Q: The target is a DB domain-containing protein from Strongyloidea.

Target sequence: NCGTAGSNWKPCIERKVADQVFGSCCERFVPPECRGLCIYETNAIEARVVLMHTIQPSRCRLYKYLPAVVHCAAQTHDNTECCRANGVAQIGEQCLQMCQPQENPRRFWGVKSLRKELVVCLAKWDQIMQCHQSGLRARKVPRPSA

Starting binder: MDIDKKEVLKIAKKYLKEYKKKKKKSLADAIIIVLLEDVIEDVESGDDPDGEAINFLIELVELLSN

Modelled complex:
Amino acid sequence: NCGTAGSNWKPCIERKVADQVFGSCCERFVPPECRGLCIYETNAIEARVVLMHTIQPSRCRLYKYLPAVVHCAAQTHDNTECCRANGVAQIGEQCLQMCQPQENPRRFWGVKSLRKELVVCLAKWDQIMQCHQSGLRARKVPRPSA
Amino acid sequence: MDIDKKEVLKIAKKYLKEYKKKKKKSLADAIIIVLLEDVIEDVESGDDPDGEAINFLIELVELLSN
Repeated sequence: NCGTAGSNWKPCIERKVADQVFGSCCERFVPPECRGLCIYETNAIEARVVLMHTIQPSRCRLYKYLPAVVHCAAQTHDNTECCRANGVAQIGEQCLQMCQPQENPRRFWGVKSLRKELVVCLAKWDQIMQCHQSGLRARKVPRPSA
Repeated sequence: MDIDKKEVLKIAKKYLKEYKKKKKKSLADAIIIVLLEDVIEDVESGDDPDGEAINFLIELVELLSN
């Protein structure tokens, strides 16, 4: 049993494979300097390190590409239930937007641009990534087409 | 509303200076500093073909001035 509240959100897809899926999507939508974010890092300290390293020395323009990173992490799955269970909404209800599937990797949530209110949500990046990994399922799409 | 680009930049730089002066910075503070630096640079250089930088800057300044 995996990927459910009953399994305590145990991932169905191991990290190594999950990161490959995440990374493949990011190759299409995220510039190289931002791709360090395209892993399901679930350790709170390491997630903070990866985030800051990507935006400062790697010069990732996060205001442009955060939607694409989240789009790729979610892989069309809505992980709001997991995020609520893991306290993501406690920092702000708006943060659940980072747990939802994105239709357009270039535009953030189809409404407003990134706001200060969403910046605080990055403090829960590890939990958001944990939930997105837990939402991955083995798909019947084994095609190796780009 | 037509926004005076110079005025928005002036306000954004004021907030950037204020954030950099904070003695104890949260993770969010550190991220806001980098976002402001990046967006200001893109707006000033004119590297903003789709208007993403200027729109983000306007929104950020409005939120920071609340």

A: All structures and binding outcomes here are computed predictions, and none has been measured.

Q: The first design combines binder mutations L27V and F56L. L27, in helix 2, touches target R48, M52 and A123; F56, in helix 3, touches target Y63 and L114. What happens?

A: It is predicted to bind worse, so the start remains the incumbent. No reliable binding arrangement emerges. Both side chains shrink, but neither can be blamed individually.

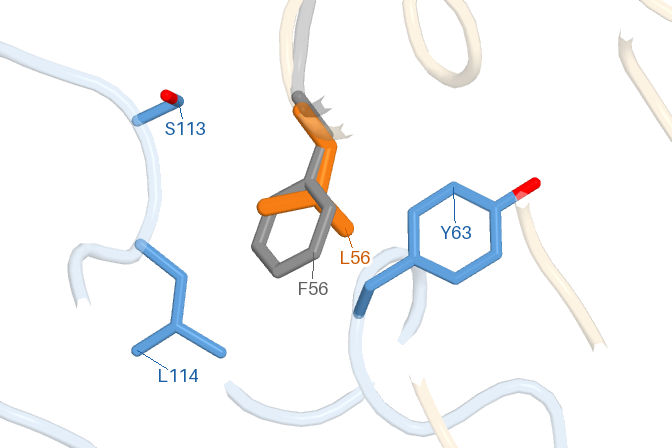
F56L near target Y63, S113 and L114, with the old side chain gray, the new one orange and target residues blue. Only one of the repeated predictions is pictured each time, with dashes for its possible hydrogen bonds; the text follows the consensus of the predictions, so the two can differ.

Q: What about L27F, putting an aromatic ring where leucine meets target R48, M52 and A123?

A: The modelled interaction gets stronger, making this the incumbent. The binder repositions, and F27 lies against target A47, R48, L51 and W125, while binder K25 gains a backbone hydrogen bond to R48. The broad ring probably fills this largely nonpolar pocket better.

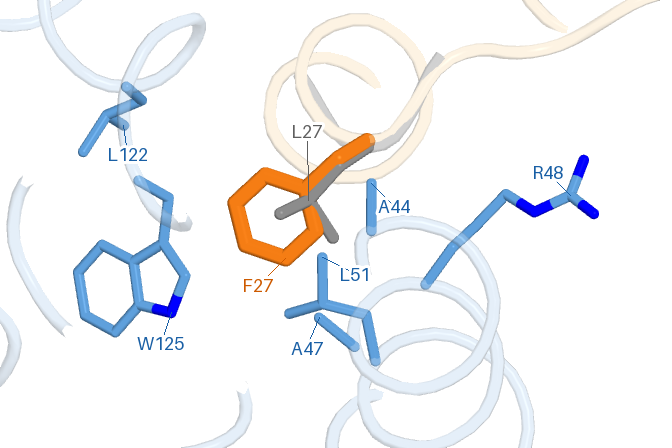
L27F among target A47, R48, L51 and W125.

Q: Next is L35V, in helix 2, where leucine touches target L62 and Y63.

A: This is predicted to weaken binding and is dropped. Valine keeps Y63 but loses L62, apparently too short to span both.

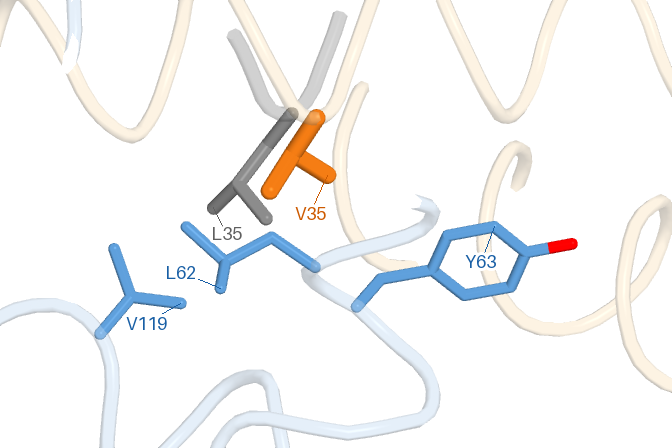
L35V beside target L62, Y63 and V119.

Q: And F27M, replacing the ring that contacts target A47, R48, L51 and W125?

A: Predicted binding weakens, so F27 stays. Methionine retains only R48, the binder moves, and its K25 hydrogen bond disappears. A flexible chain seems a poor substitute for a flat ring.

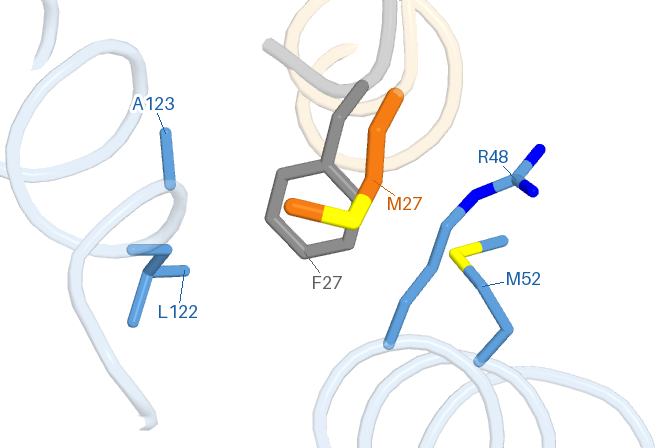
F27M with target R48, M52, L122 and A123.

Q: F56Q makes a hydrophobic position polar. In the incumbent, F56 touches target Y63, L114 and V119.

A: The design is predicted to bind better and becomes the incumbent. Glutamine keeps Y63 and L114 and adds a hydrogen bond to the L114 backbone, while binder L60 picks up V119. Satisfying a backbone group in this target loop may be worth more than the ring.

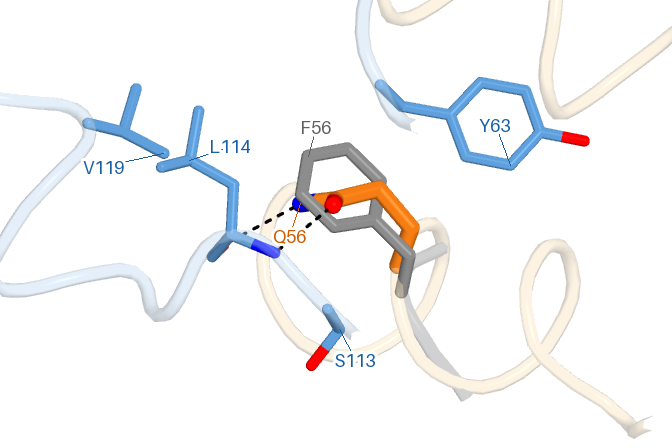
F56Q beside target Y63, S113, L114 and V119.

Q: How do F27I and D38I fare together? F27 occupies the pocket by target W125, while D38, in helix 2, touches target Y63 and forms salt bridges with R59 and R61.

A: The modelled interaction gets much weaker, and both are discarded. I27 touches only R48, and I38 only R59. Losing both aromatic packing and charge pairing is the likely cause, in unknown proportions.

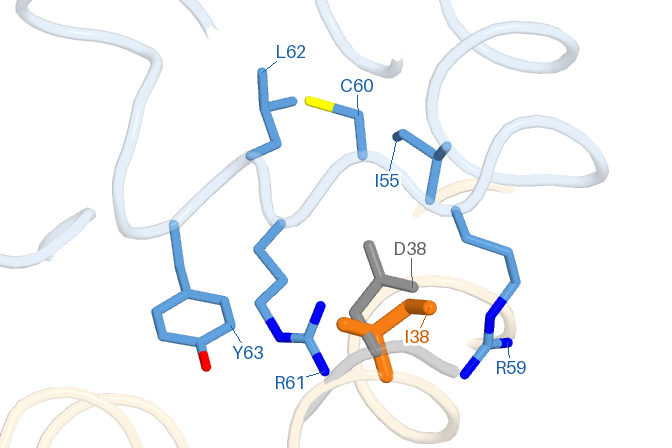
D38I near target R59, R61 and Y63.

Q: Now L35M with Q56E. L35 contacts target L62 and Y63; Q56 touches Y63 and hydrogen-bonds to the target's L114 backbone.

A: The pair is predicted to weaken binding greatly, leaving the incumbent unchanged. In a displaced arrangement, M35 touches Y63, L114 and V119, while E56 retains only Y63. Charged glutamate lacks glutamine's hydrogen-bond donor, which could matter, though the mutations' effects cannot be separated.

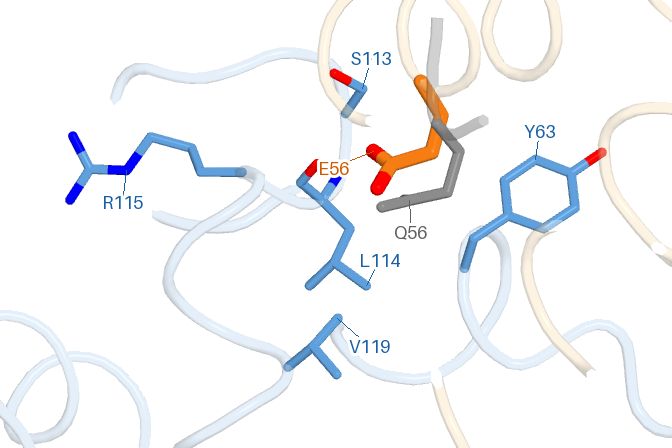
Q56E near target Y63, L114 and R115.

Q: What does A30V do? This helix 2 alanine sits against target L51 and M52.

A: It is predicted to bind worse and is set aside. Valine keeps only M52, and binder F27 slides off target A47 and W125. The branched side chain may crowd a close approach between helices.

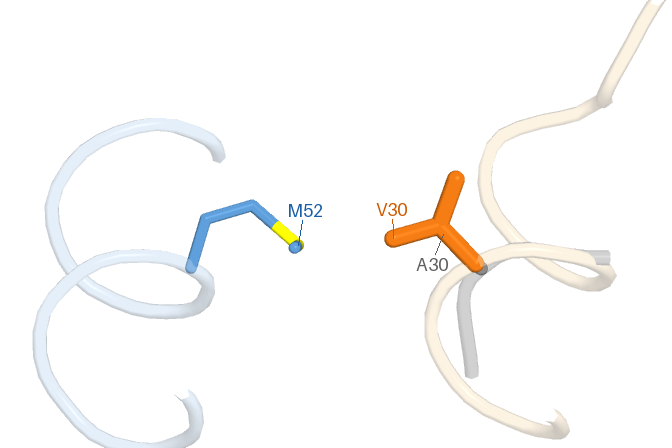
A30V beside target M52.

Q: The next design pairs L35F with E52I. L35 touches target L62 and Y63, and E52, in helix 3, also touches Y63.

A: These are predicted to strengthen binding, and both enter the incumbent. F35 reaches L62, Y63, L66 and L114, while I52 contacts Y63 and K112. Wider nonpolar coverage around Y63 plausibly helps, but neither mutation can take the credit alone.

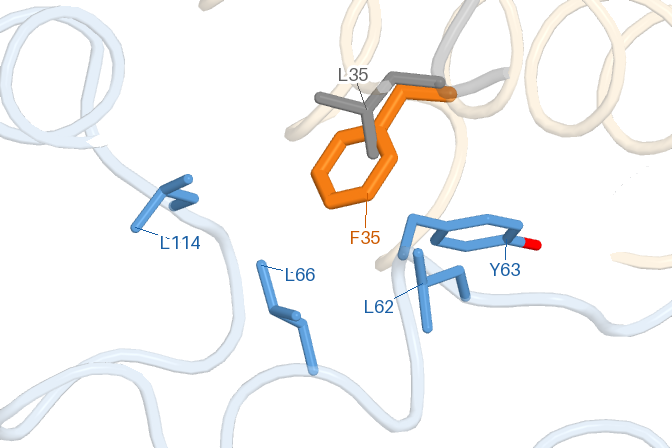
L35F among target L62, Y63, L66 and L114.

Q: What about A28L, enlarging the helix 2 alanine that touches target L122?

A: The modelled interaction becomes far weaker, so alanine stays. Leucine meets V120 instead, and neighbouring binder F27 loses target L37 and A47. The added bulk probably stops the ring from seating fully.

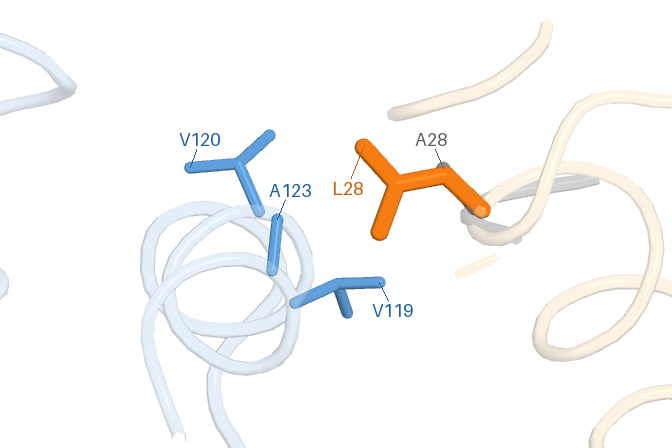
A28L near target V119, V120 and A123.

Q: Consider F27Y with A53V. F27 now contacts target L37, A47, L51 and W125; A53, in helix 3, touches target Y63.

A: This design is predicted to bind much worse and is not kept. Y27 holds those contacts except L37, V53 still touches Y63, and binder A30 loses target L51 and M52. The hydroxyl may suit the pocket poorly, or valine may crowd Y63; the contacts do not settle it.

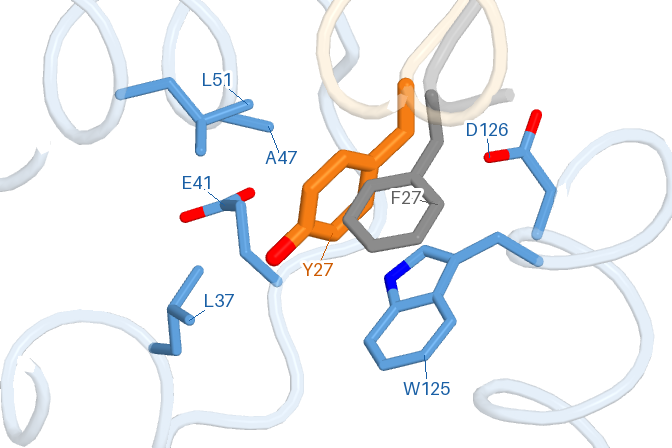
F27Y among target L37, A47, L51 and W125.

Q: And V34A, trimming the helix 2 valine that rests against target Q56?

A: Predicted binding gets weaker, and valine is retained. Alanine only grazes target I55, and the binder resettles, bringing its K22 near the similarly charged target K116. Valine may brace the helix in position.

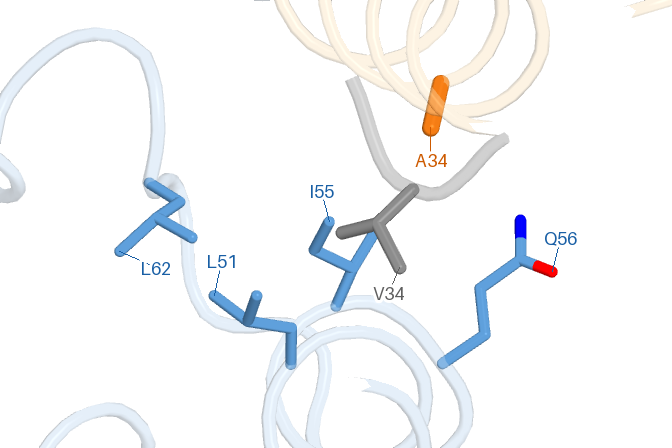
V34A near target L51, I55 and Q56.

Q: E41M and D42N remove two charges from helix 2. E41 forms salt bridges with target R59 and R61; D42 pairs with R61 and hydrogen-bonds to target Y63.

A: Together they are predicted to weaken binding sharply, so both acids stay. M41 touches R59, and N42 merely brushes R61 and Y63. Their salt bridges and hydrogen bond vanish, suggesting that this arginine-rich loop needs negative partners.

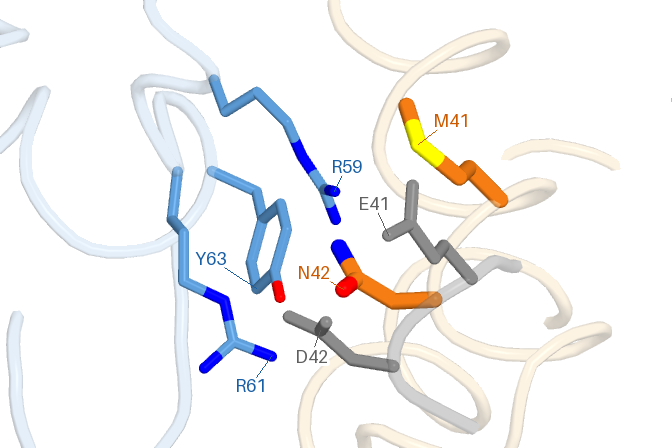
E41M and D42N facing target R59, R61 and Y63.

Q: What follows from I31K, in helix 2, where isoleucine contacts target L51 and L122?

A: The modelled interaction is far weaker, and the incumbent stands. The binder adopts another orientation, with lysine hardly reaching target V119. Burying a charge between two leucines is probably too costly.

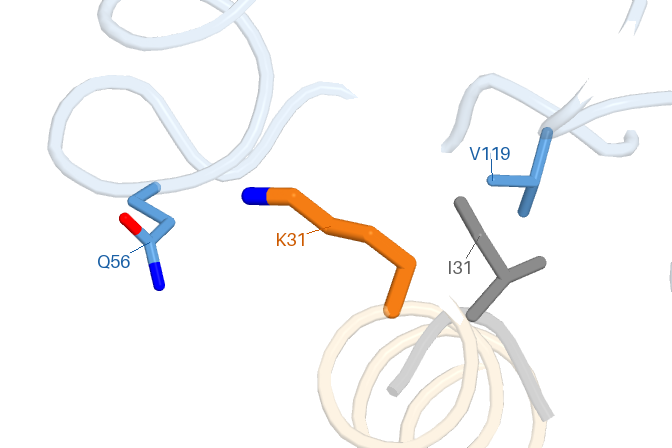
I31K with target Q56 and V119.

Q: How about F27I alone, where the ring meets target L37, A47, L51 and W125?

A: It is predicted to bind much worse and is rejected. Isoleucine keeps A47 and W125 but trades L37 and L51 for A44 and the polar T42, N43 and D126. Binder A28 and A30 also lose contacts, so the ring's shape seems to help seat the helix.

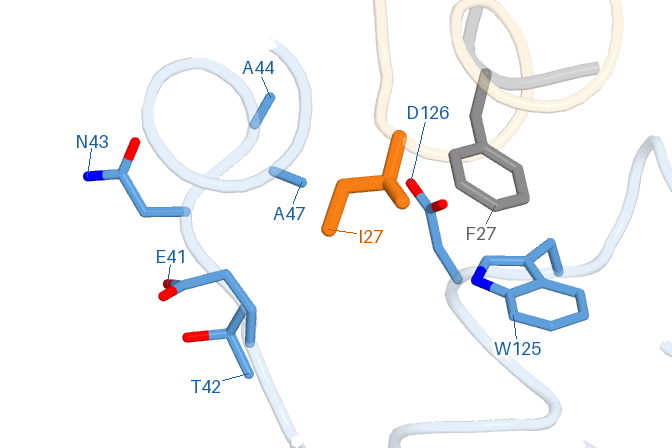
F27I near target T42, N43, A44, A47, W125 and D126.

Q: And L60Y, at a helix 3 leucine that only skims target V119?

A: The mutation is predicted to weaken binding greatly and is not carried forward. Tyrosine makes only glancing contact with target Y63 and V119, while binder F35 loses target L114 and binder A30 loses target L51 and M52. It may disturb neighbouring packing while offering little itself.

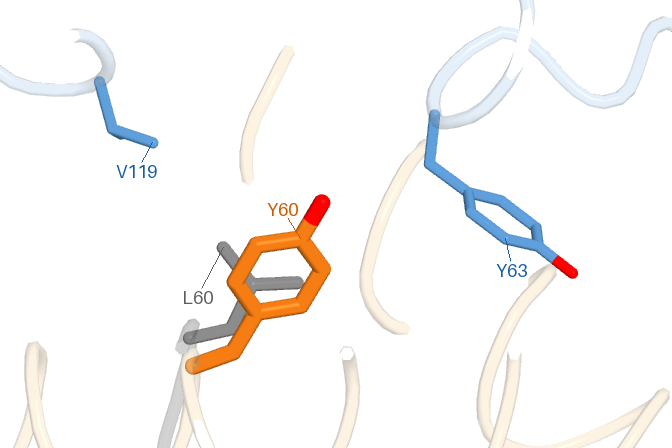
L60Y near target Y63 and V119.

Q: Which design is best overall?

A: The one carrying L27F, L35F, E52I and F56Q. It is predicted to bind far better than the start, with a confidently modelled interface.

Final binder: MDIDKKEVLKIAKKYLKEYKKKKKKSFADAIIIVFLEDVIEDVESGDDPDGIAINQLIELVELLSN

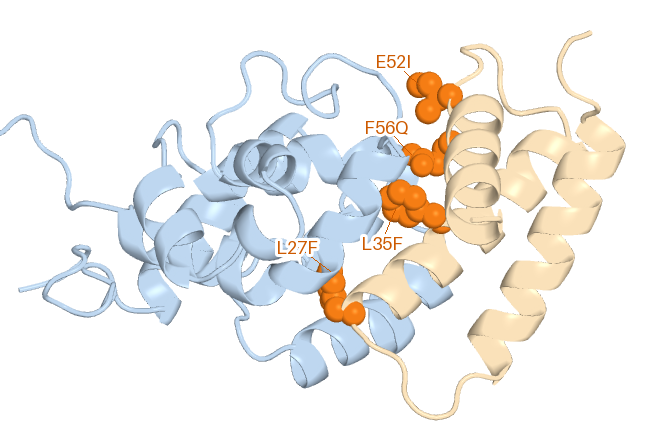
The final complex, with the target pale blue, the binder pale orange and side chains that differ from the start as orange spheres.

Q: What does this target want from a binder?

A: The predictions favor phenylalanine at binder position 27, against target L37, A47, L51 and W125, supported by small alanines at 28 and 30, hydrophobic I31 and V34. Around target Y63, they favor F35 and I52 as a pair, plus glutamine at 56 to hydrogen-bond with the target's L114 backbone. Acidic side chains at binder 38, 41 and 42 complement target R59 and R61, although their individual contributions are unresolved.

They disfavor aliphatic replacements for binder F27, added bulk at 28, 30 or 60, shorter side chains at 34 or 35, a positive charge at 31, and stripping the acids that face the target's arginines.